The starting design is an antibody Fv that sits across a helix and the adjoining loop of a response regulator transcription factor from Streptomyces. All structures and effects on binding here are computed predictions, not measurements.

Target: MRRTGELTPAERDVLCLLGAGLSNAEIADQLYLSAGTVKAHISRILTRTGCATRVQAAVLAHEAGLLTNRWALP

Starting Fv: VH: EVQLVESGGGLVQPGGSLRLSCAASGFTFSSYAIHWVRQSPGKGLEWVARIHAGSGSTRYADSVKGRFTISADTSKNTAYLQMNSLRAEDTAIYYCSRNLGPTDPAMGYWGQGTLVTVSS VL: DIQMTQSPILLSASVGDRVTITCRASQDIDFFLAWYQQRTNGSPRLLIYSASDLQSGVPSRFSGSRSGTDFTLTISSLQPEDEADYYCQQLLLTPYTFGAGTKVEIK

Folding the sequences together gives this model.
């Protein structure tokens, strides 16, 4: 499944943090964005990946292996 | 080698102003956040403000909002903290620091600090 | 704002002892926690990032762990050079608050 292959680097960063369970405000602080910009990125991610919900996108992040090294076993 | 050097500290009267500088080298300035963290006797460490030089994004502690302004000049690889309406409780050693990596917010690099004393 | 409650404030231990310092976050902060060491007259030094990851150049006797909102810094065998102040910091959401600090002294 390659639904994430066409995401921009910024969209991948947002999807990764969304998969880690961060809120829009937390994502905004981590990526140095506004909350509105984060919301817009999530909307585009949902459209491009074919996900209907934020939860579905978080599941996709796990399935696609987009999470940071902190989620991987040593 | 990543280096951060603070300057601009000194003695100032209450209500006065001071501008601190954080001269940075050894990394792509626009890719990282620069933080100001202060330390006073008996109060430990207090985060003050941060700026991401590339995006211009800023955040401030409530205790300094409206009085302090953080800025960056990418042509000089330097961040600034403009401190206005200074109070006795602003007396501290002010450190600048940089995050460890673009997606790792821990403060991996610190300057030597500059002392600000606000006293009549 | 996220409060970080650090304990103990003062810890006196002998060389070779296992030392444990704890921080509790007032809400879930995931793994967004760092530990710093500050020796007398020095700047803070990053020891642990992402709750449990050891920073380059930090001795392996230092380790960090998480259980929910409780975070622990452990020094497995205290050395004389470990006499310092230690701080935790949450890094999930601004303002990036610190714990009040723990002074570790050698008795």
């Amino acid at each position: 499944m390659r639904r994430t292959g066409e995401l921009t680097p910024a969209e991948r960063d947002v999807l990764c943090l969304l998969g880690a369970g961060l809120s829009n405000a937390e994502i905004a602080d981590q990526l140095y964005l506004s909350a509105g910009t984060v919301k817009a990125h999530i909307s585009r991610i949902l459209t491009r990946t074919g996900c209907a919900t934020r939860v579905q996108a978080a599941v996709l992040a796990h399935e696609a292996g987009l999470l940071t090294n902190r989620w991987a076993l040593p | 080698e990543v280096q951060l050097v603070e300057s601009g500290g000194g003695l100032v009267q209450p209500g006065g102003s001071l501008r601190l500088s954080c001269a940075a080298s050894g990394f792509t300035f626009s890719s990282y956040a620069i933080h100001w963290v202060r330390q006073s006797p008996g109060k430990g460490l207090e985060w003050v403000a941060r700026i991401h030089a590339g995006s211009g994004s800023t955040r401030y502690a409530d205790s300094v909002k409206g009085r302090f302004t953080i800025s960056a000049d990418t042509s000089k690889n330097t961040a600034y903290l403009q401190m206005n309406s200074l109070r006795a409780e602003d007396t501290a050693i002010y450190y600048c620091s940089r995050n460890l990596g673009p997606t790792d917010p821990a403060m991996g690099y610190w300057g030597q600090g500059t002392l600000v004393t606000v006293s009549s | 704002d996220i409060q970080m409650t650090q304990s103990p404030i003062l810890l006196s231990a002998s060389v070779g002892d296992r030392v444990t310092i704890t921080c509790r976050a007032s809400q879930d902060i995931d793994f967004f926690l760092a530990w710093y060491q500050q020796r007398t007259n020095g700047s803070p030094r990053l020891l642990i990032y992402s709750a449990s990851d050891l920073q380059s150049g930090v001795p392996s006797r230092f380790s960090g762990s998480r259980s929910g909102t409780d975070f622990t810094l452990t020094i497995s065998s205290l050395q004389p050079e470990d006499e310092a102040d230690y701080y935790c910091q949450q890094l999930l959401l601004t303002p990036y608050t610190f714990g009040a600090g723990t002074k570790v002294e050698i008795k």

Numbering runs sequentially along each chain. Binder residues are marked HC for heavy chain or LC for light chain, and unmarked residues are the target's.

The heavy chain gathers around Tyr32 in the target loop: HC Ala33, Arg50, His52 and Ser57 lie against it, and HC Asn99 hydrogen-bonds to it. On the helix, Asp29 forms a salt bridge with HC Arg59 and hydrogen bonds with HC Arg50 and LC Thr94. The backbones of LC Leu91 and Leu92 hydrogen-bond to the target's Gln30. LC Phe32, Leu92 and Leu93 together cover the target's Leu22, Ala25 and Glu26, while LC Phe31 reaches Trp71.

The first mutant, HC A33L, ranks far lower than the start. The CDR-H1 alanine rests its methyl group against Tyr32, and with leucine the Fv cannot be placed reliably. There is probably too little room beside the ring for a larger, branched side chain.

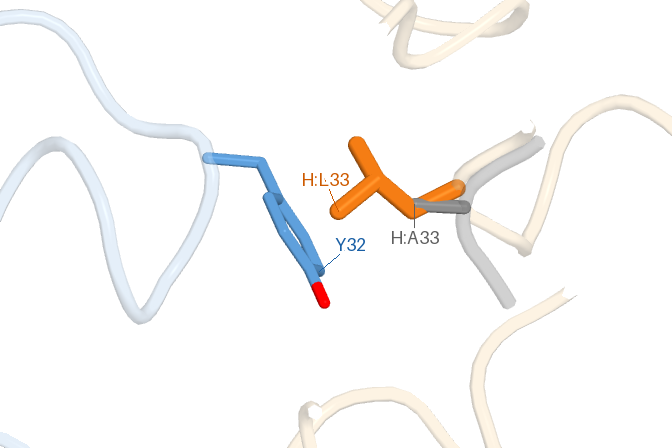
HC A33L beside Tyr32, with the old side chain in gray, the new one in orange and the target in blue. Each close-up shows one of several predicted models, with close polar atoms joined by dashes; the text goes by what most predictions agree on, which may be fewer bonds.

Combining LC F31T, F32Y and Y96R gives a much lower rank. In the parent sequence, LC Phe31 meets Trp71, LC Phe32 covers Leu22 and Gln30, and LC Tyr96 grazes Asp29. The mutant has no dependable pose. Making these aromatic positions more polar may cost hydrophobic contact, but the mutations cannot be judged separately.

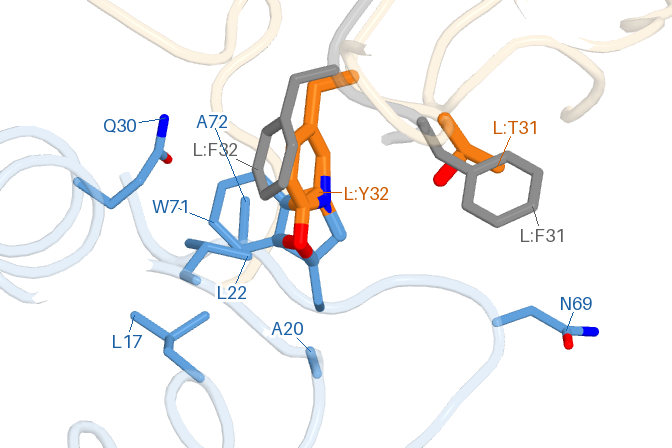
LC F32Y and F31T, with target residues including Leu22, Gln30 and Trp71.

HC H52M, in CDR-H2, ranks far lower. Histidine lies against Tyr32, whereas methionine leaves the docking uncertain. A flexible thioether may be a poor substitute for a flat, polar ring here.

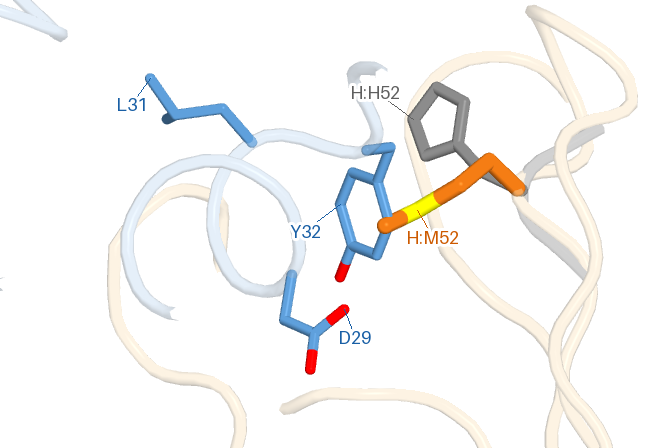
HC H52M overlaid on the earlier design's pose, near Asp29, Leu31 and Tyr32.

With HC P105Y, the rank falls steeply. This CDR-H3 proline only brushes Gln30, and the mutant yields no trustworthy complex, so contacts explain little. Proline may help shape the loop, or tyrosine may simply be too bulky.

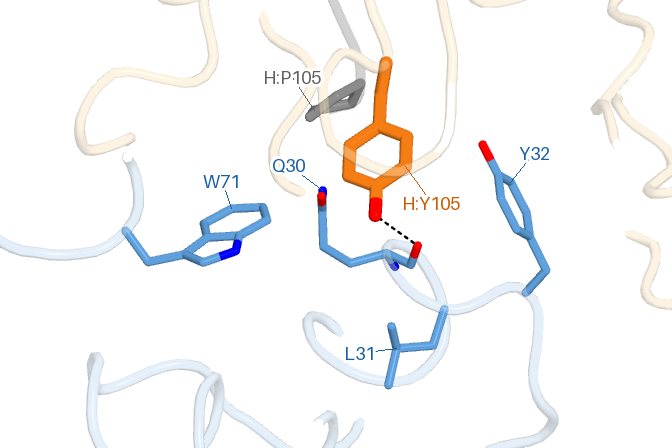
HC P105Y with Gln30, Leu31, Tyr32 and Trp71.

Next door, HC D104N ranks higher. The aspartate has no lasting contact with the target, and the asparagine only just reaches Ala72, which hardly accounts for the gain. Since the two are similar in shape, removing the negative charge is a plausible reason. This mutant becomes the parent sequence.

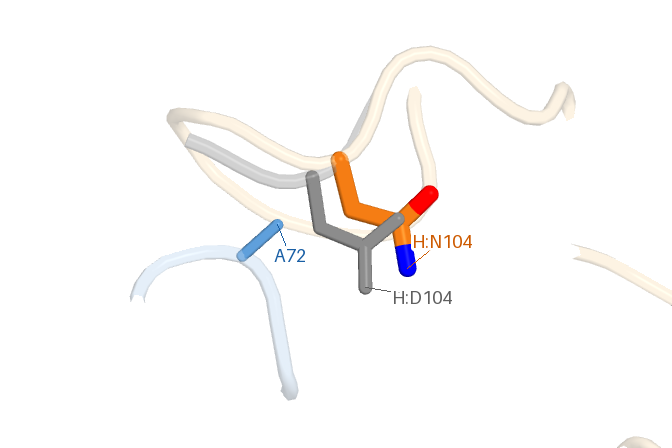
HC D104N beside Ala72.

HC S55N ranks about level with the new parent sequence. Serine and asparagine each hydrogen-bond to the backbone of Tyr32, so either small polar group seems able to do the job. The serine stays.

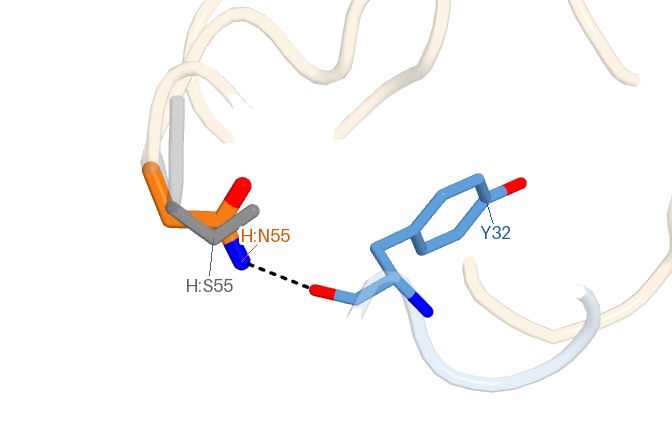
HC S55N beside Tyr32.

The HC R50S mutant ranks far lower. In the parent sequence, the arginine hydrogen-bonds to the backbone of Asp29, pairs with its carboxylate and leans on Tyr32. Serine keeps none of this, presumably for lack of reach and charge. HC Arg59 picks up a hydrogen bond to the backbone of Ala28, which evidently does not compensate.

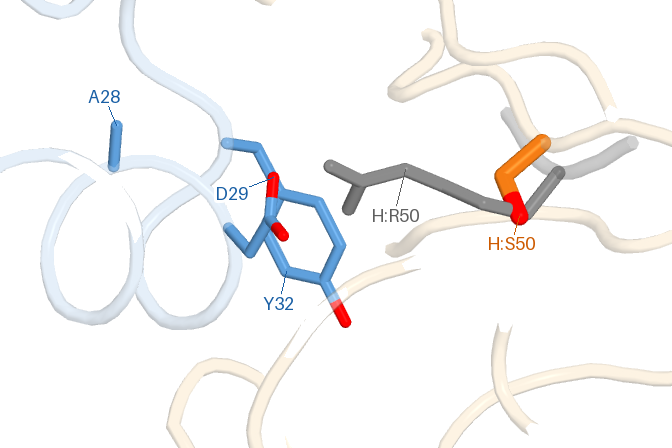
HC R50S with Ala28, Asp29 and Tyr32.

Together, HC S57Y, HC P102Y and LC L92I rank higher. HC Tyr57 keeps the serine's contact with Tyr32 and extends to Leu33. Where HC Pro102 merely skimmed Tyr32, the tyrosine hydrogen-bonds to Asp13 and rests on Leu31. LC Ile92 behaves like the leucine, covering Leu22 and Glu26 and bonding through its backbone to Gln30.

The wider footprint may outweigh two losses, the salt bridge from HC Arg50 to Asp29 and the hydrogen bond from HC Ser55 to Tyr32. No single mutation can take the credit, and all three enter the parent sequence.

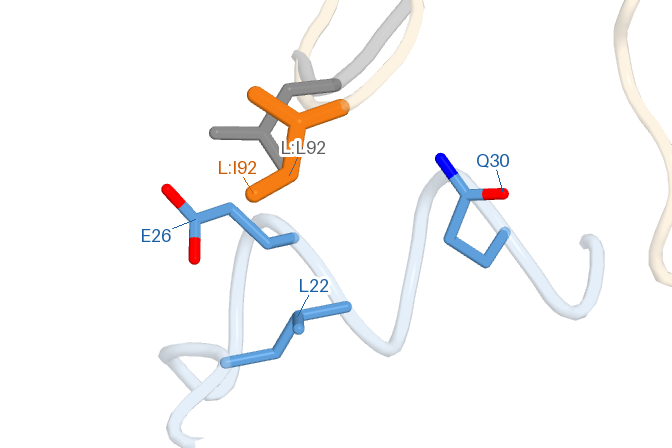
LC L92I with the target's Leu22, Glu26 and Gln30.

A mutant carrying LC L91Y, L93F and T94G ranks much lower. The original CDR-L3 residues follow the target helix, contacting Gln30, Ala25, Glu26 and Asp29, and no clear binding mode emerges once they change. Glycine removes the threonine hydroxyl that bonds to Asp29 and may loosen the loop, while the two rings could crowd the helix.

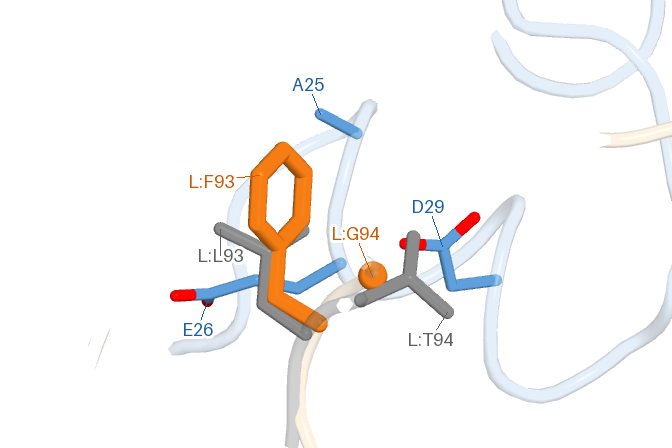
LC L93F and T94G with the target's Ala25, Glu26 and Asp29.

HC H52W ranks far below the parent sequence. The histidine's contact with Tyr32 gives way to an uncertain pose. Taken with the methionine result, this suggests that the site depends on histidine's particular size or polarity, and that aromaticity is not enough.

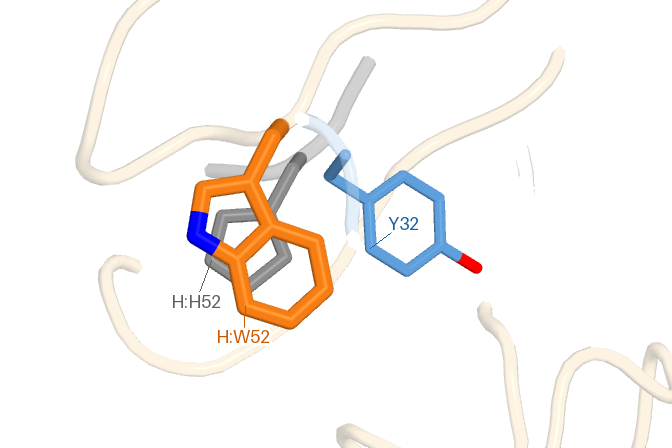
HC H52W beside Tyr32.

Putting HC H52V, HC P105Y and LC T94H together sends the rank far lower. The original residues meet Tyr32, Gln30 (faintly) and Asp29, respectively, and the mutant's placement is too doubtful to read new contacts from. HC P105Y was already costly alone, so this says little about the other two mutations.

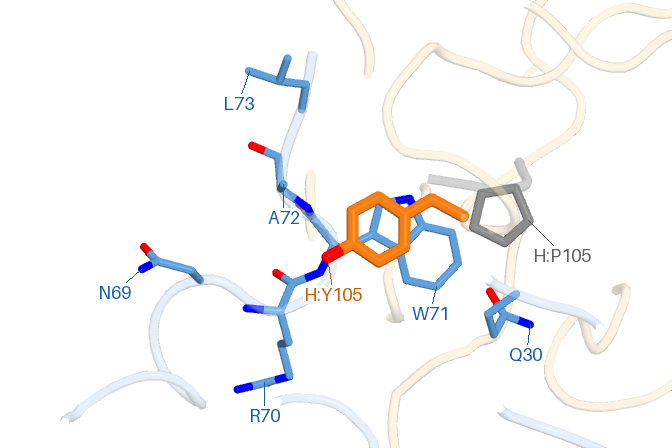
HC P105Y overlaid on the earlier design's pose, near Gln30 and the target stretch from Asn69 to Leu73.

LC Y49D, L91F and I92P, as a set, rank far lower. LC Tyr49 is a framework residue with no persistent target contact, while LC Leu91 and Ile92 both hold the target's Gln30 through their backbones. The mutant does not dock convincingly. Proline could distort that backbone, although the added ring or framework charge might also be responsible.

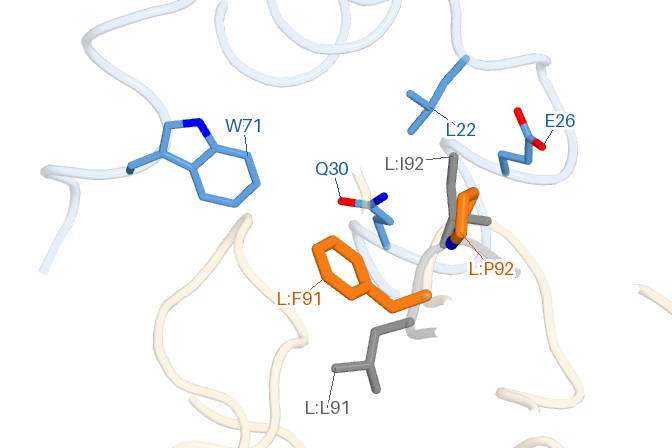
LC I92P and L91F with the target's Leu22, Glu26, Gln30 and Trp71.

The rank is essentially unchanged for HC R59K with LC S50K and L91V. HC Lys59 preserves the salt bridge to Asp29, and LC Val91 preserves the backbone bond to Gln30. LC position 50 trades a glancing contact with Trp71 for one with Arg70, and HC Thr103 loses a hydrogen bond to the backbone of Ala72. The central interactions survive, which may explain the tie. These mutations are not kept.

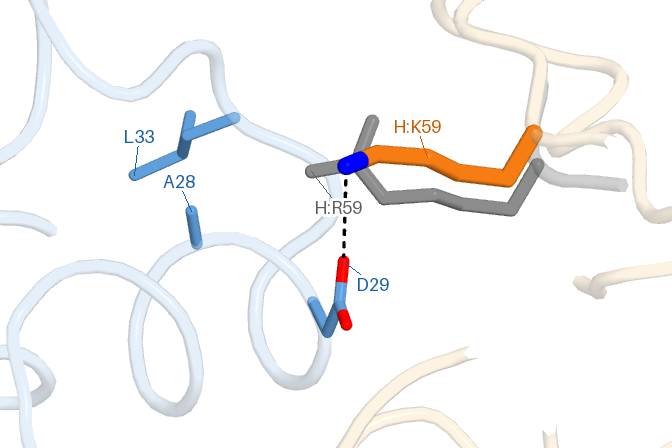
HC R59K with Ala28, Asp29 and Leu33.

HC S55R and P105L, combined with LC L91Y, rank much lower. Two marginal contacts become firmer: HC Arg55 bonds to the backbone of Leu31, and HC Leu105 presses against Gln30 and Tyr32. LC Tyr91 retains the backbone bond to Gln30, and Asp29 gains contacts with HC Arg50 and LC Leu93. However, HC Tyr102 loses both Asp13 and Leu31. The bulkier side chains may displace CDR-H3, at a price the new contacts do not repay.

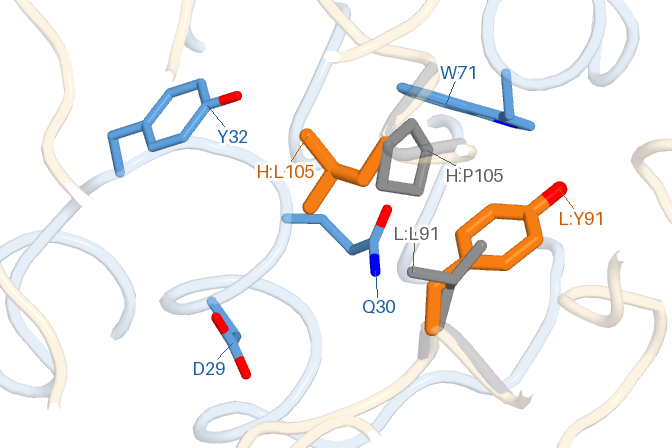
HC P105L and LC L91Y with Asp29, Gln30, Tyr32 and Trp71.

On its own, HC R59K ranks about the same as the parent sequence. Lysine again takes over the salt bridge to Asp29, and HC Thr103 again loses its bond to Ala72 at little apparent cost. Either positive side chain seems to serve, and the arginine is retained.

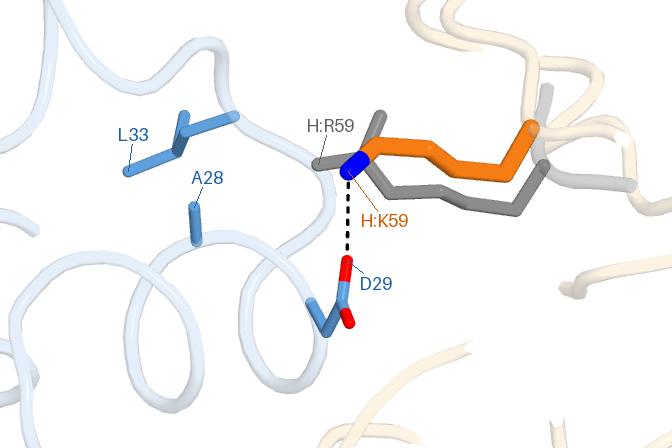
HC R59K near Ala28, Asp29 and Leu33.

In CDR-L2, LC D53N ranks higher. The aspartate makes no stable contact, whereas the asparagine settles against Pro74 at the end of the target chain. HC Arg50 regains its salt bridge with Asp29, and HC Thr103 exchanges its bond to Ala72 for contact with Arg70. A neutral amide is probably easier than a carboxylate to bring against a proline ring. The mutation is carried forward.

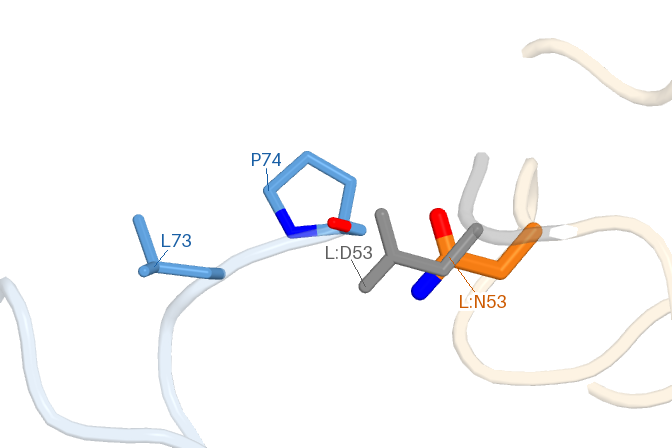
LC D53N with Leu73 and Pro74.

The mutant with HC Y102F, LC L91F and LC I92L ranks far lower. In the parent sequence, HC Tyr102 hydrogen-bonds to Asp13 and nestles among Asp13, Leu31 and Trp71. Phenylalanine, lacking the hydroxyl, lies against Tyr32 instead. Both LC positions keep their contacts, LC Ser50 gains Trp71, and HC Arg50 loses its salt bridge. The missing hydroxyl is an attractive explanation, but every mutant with a ring at LC position 91 has ranked far lower, so the cause remains open.

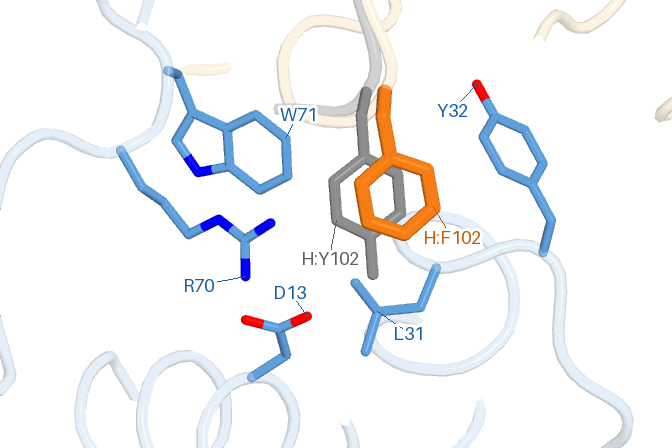
HC Y102F with Asp13, Leu31, Tyr32, Arg70 and Trp71.

Made in the current parent sequence, HC H52W again ranks much lower. This time tryptophan does lie against Tyr32, as histidine does, but the salt bridge between HC Arg50 and Asp29 disappears. The larger ring may disturb its neighbours, though an earlier mutant rose in rank while losing that same bridge, so the contacts are not a full explanation.

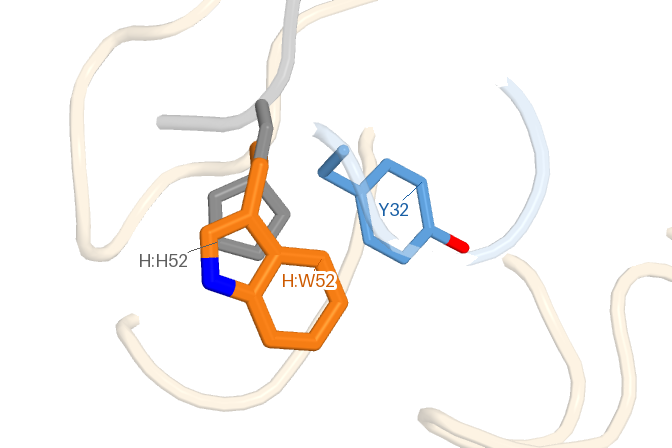
HC H52W next to Tyr32.

The best design overall carries HC S57Y, P102Y and D104N with LC D53N and L92I. It ranks far higher than the start, and its interface is predicted with confidence.

Final Fv: VH: EVQLVESGGGLVQPGGSLRLSCAASGFTFSSYAIHWVRQSPGKGLEWVARIHAGSGYTRYADSVKGRFTISADTSKNTAYLQMNSLRAEDTAIYYCSRNLGYTNPAMGYWGQGTLVTVSS VL: DIQMTQSPILLSASVGDRVTITCRASQDIDFFLAWYQQRTNGSPRLLIYSASNLQSGVPSRFSGSRSGTDFTLTISSLQPEDEADYYCQQLILTPYTFGAGTKVEIK

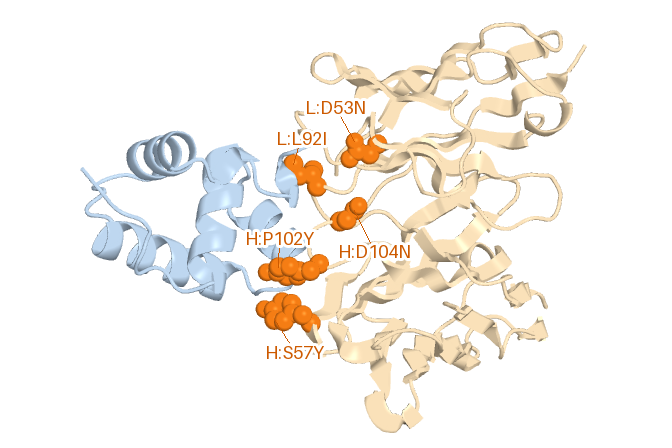
The final complex, with the target in pale blue, the binder in pale orange and side chains that differ from the start as orange spheres.

Against this target, the predictions favor a close fit around Tyr32: a small alanine at HC 33, histidine at HC 52 and arginine at HC 50, with HC Asn99 supplying a hydrogen bond. Asp29 is met by that same arginine, by the hydroxyl and backbone of LC Thr94, and by either arginine or lysine at HC 59. Along the helix, the favored designs use aliphatic residues at LC 91 to 93, keep the CDR-L3 backbone bonded to Gln30, and retain LC Phe32 over Leu22.

The predicted gains lie around this core. Tyrosines at HC 57 and 102, introduced together with LC Ile92, extend the interface toward Leu33 and Asp13. Neutral asparagine is preferred to aspartate at both HC 104 and LC 53, near the end of the target chain. The predictions argue against leucine at HC 33, a short serine at HC 50, methionine or tryptophan at HC 52, and a bulky replacement for HC Pro105. Aromatic residues at LC 91 also look worth avoiding, although that evidence comes only from combined mutations.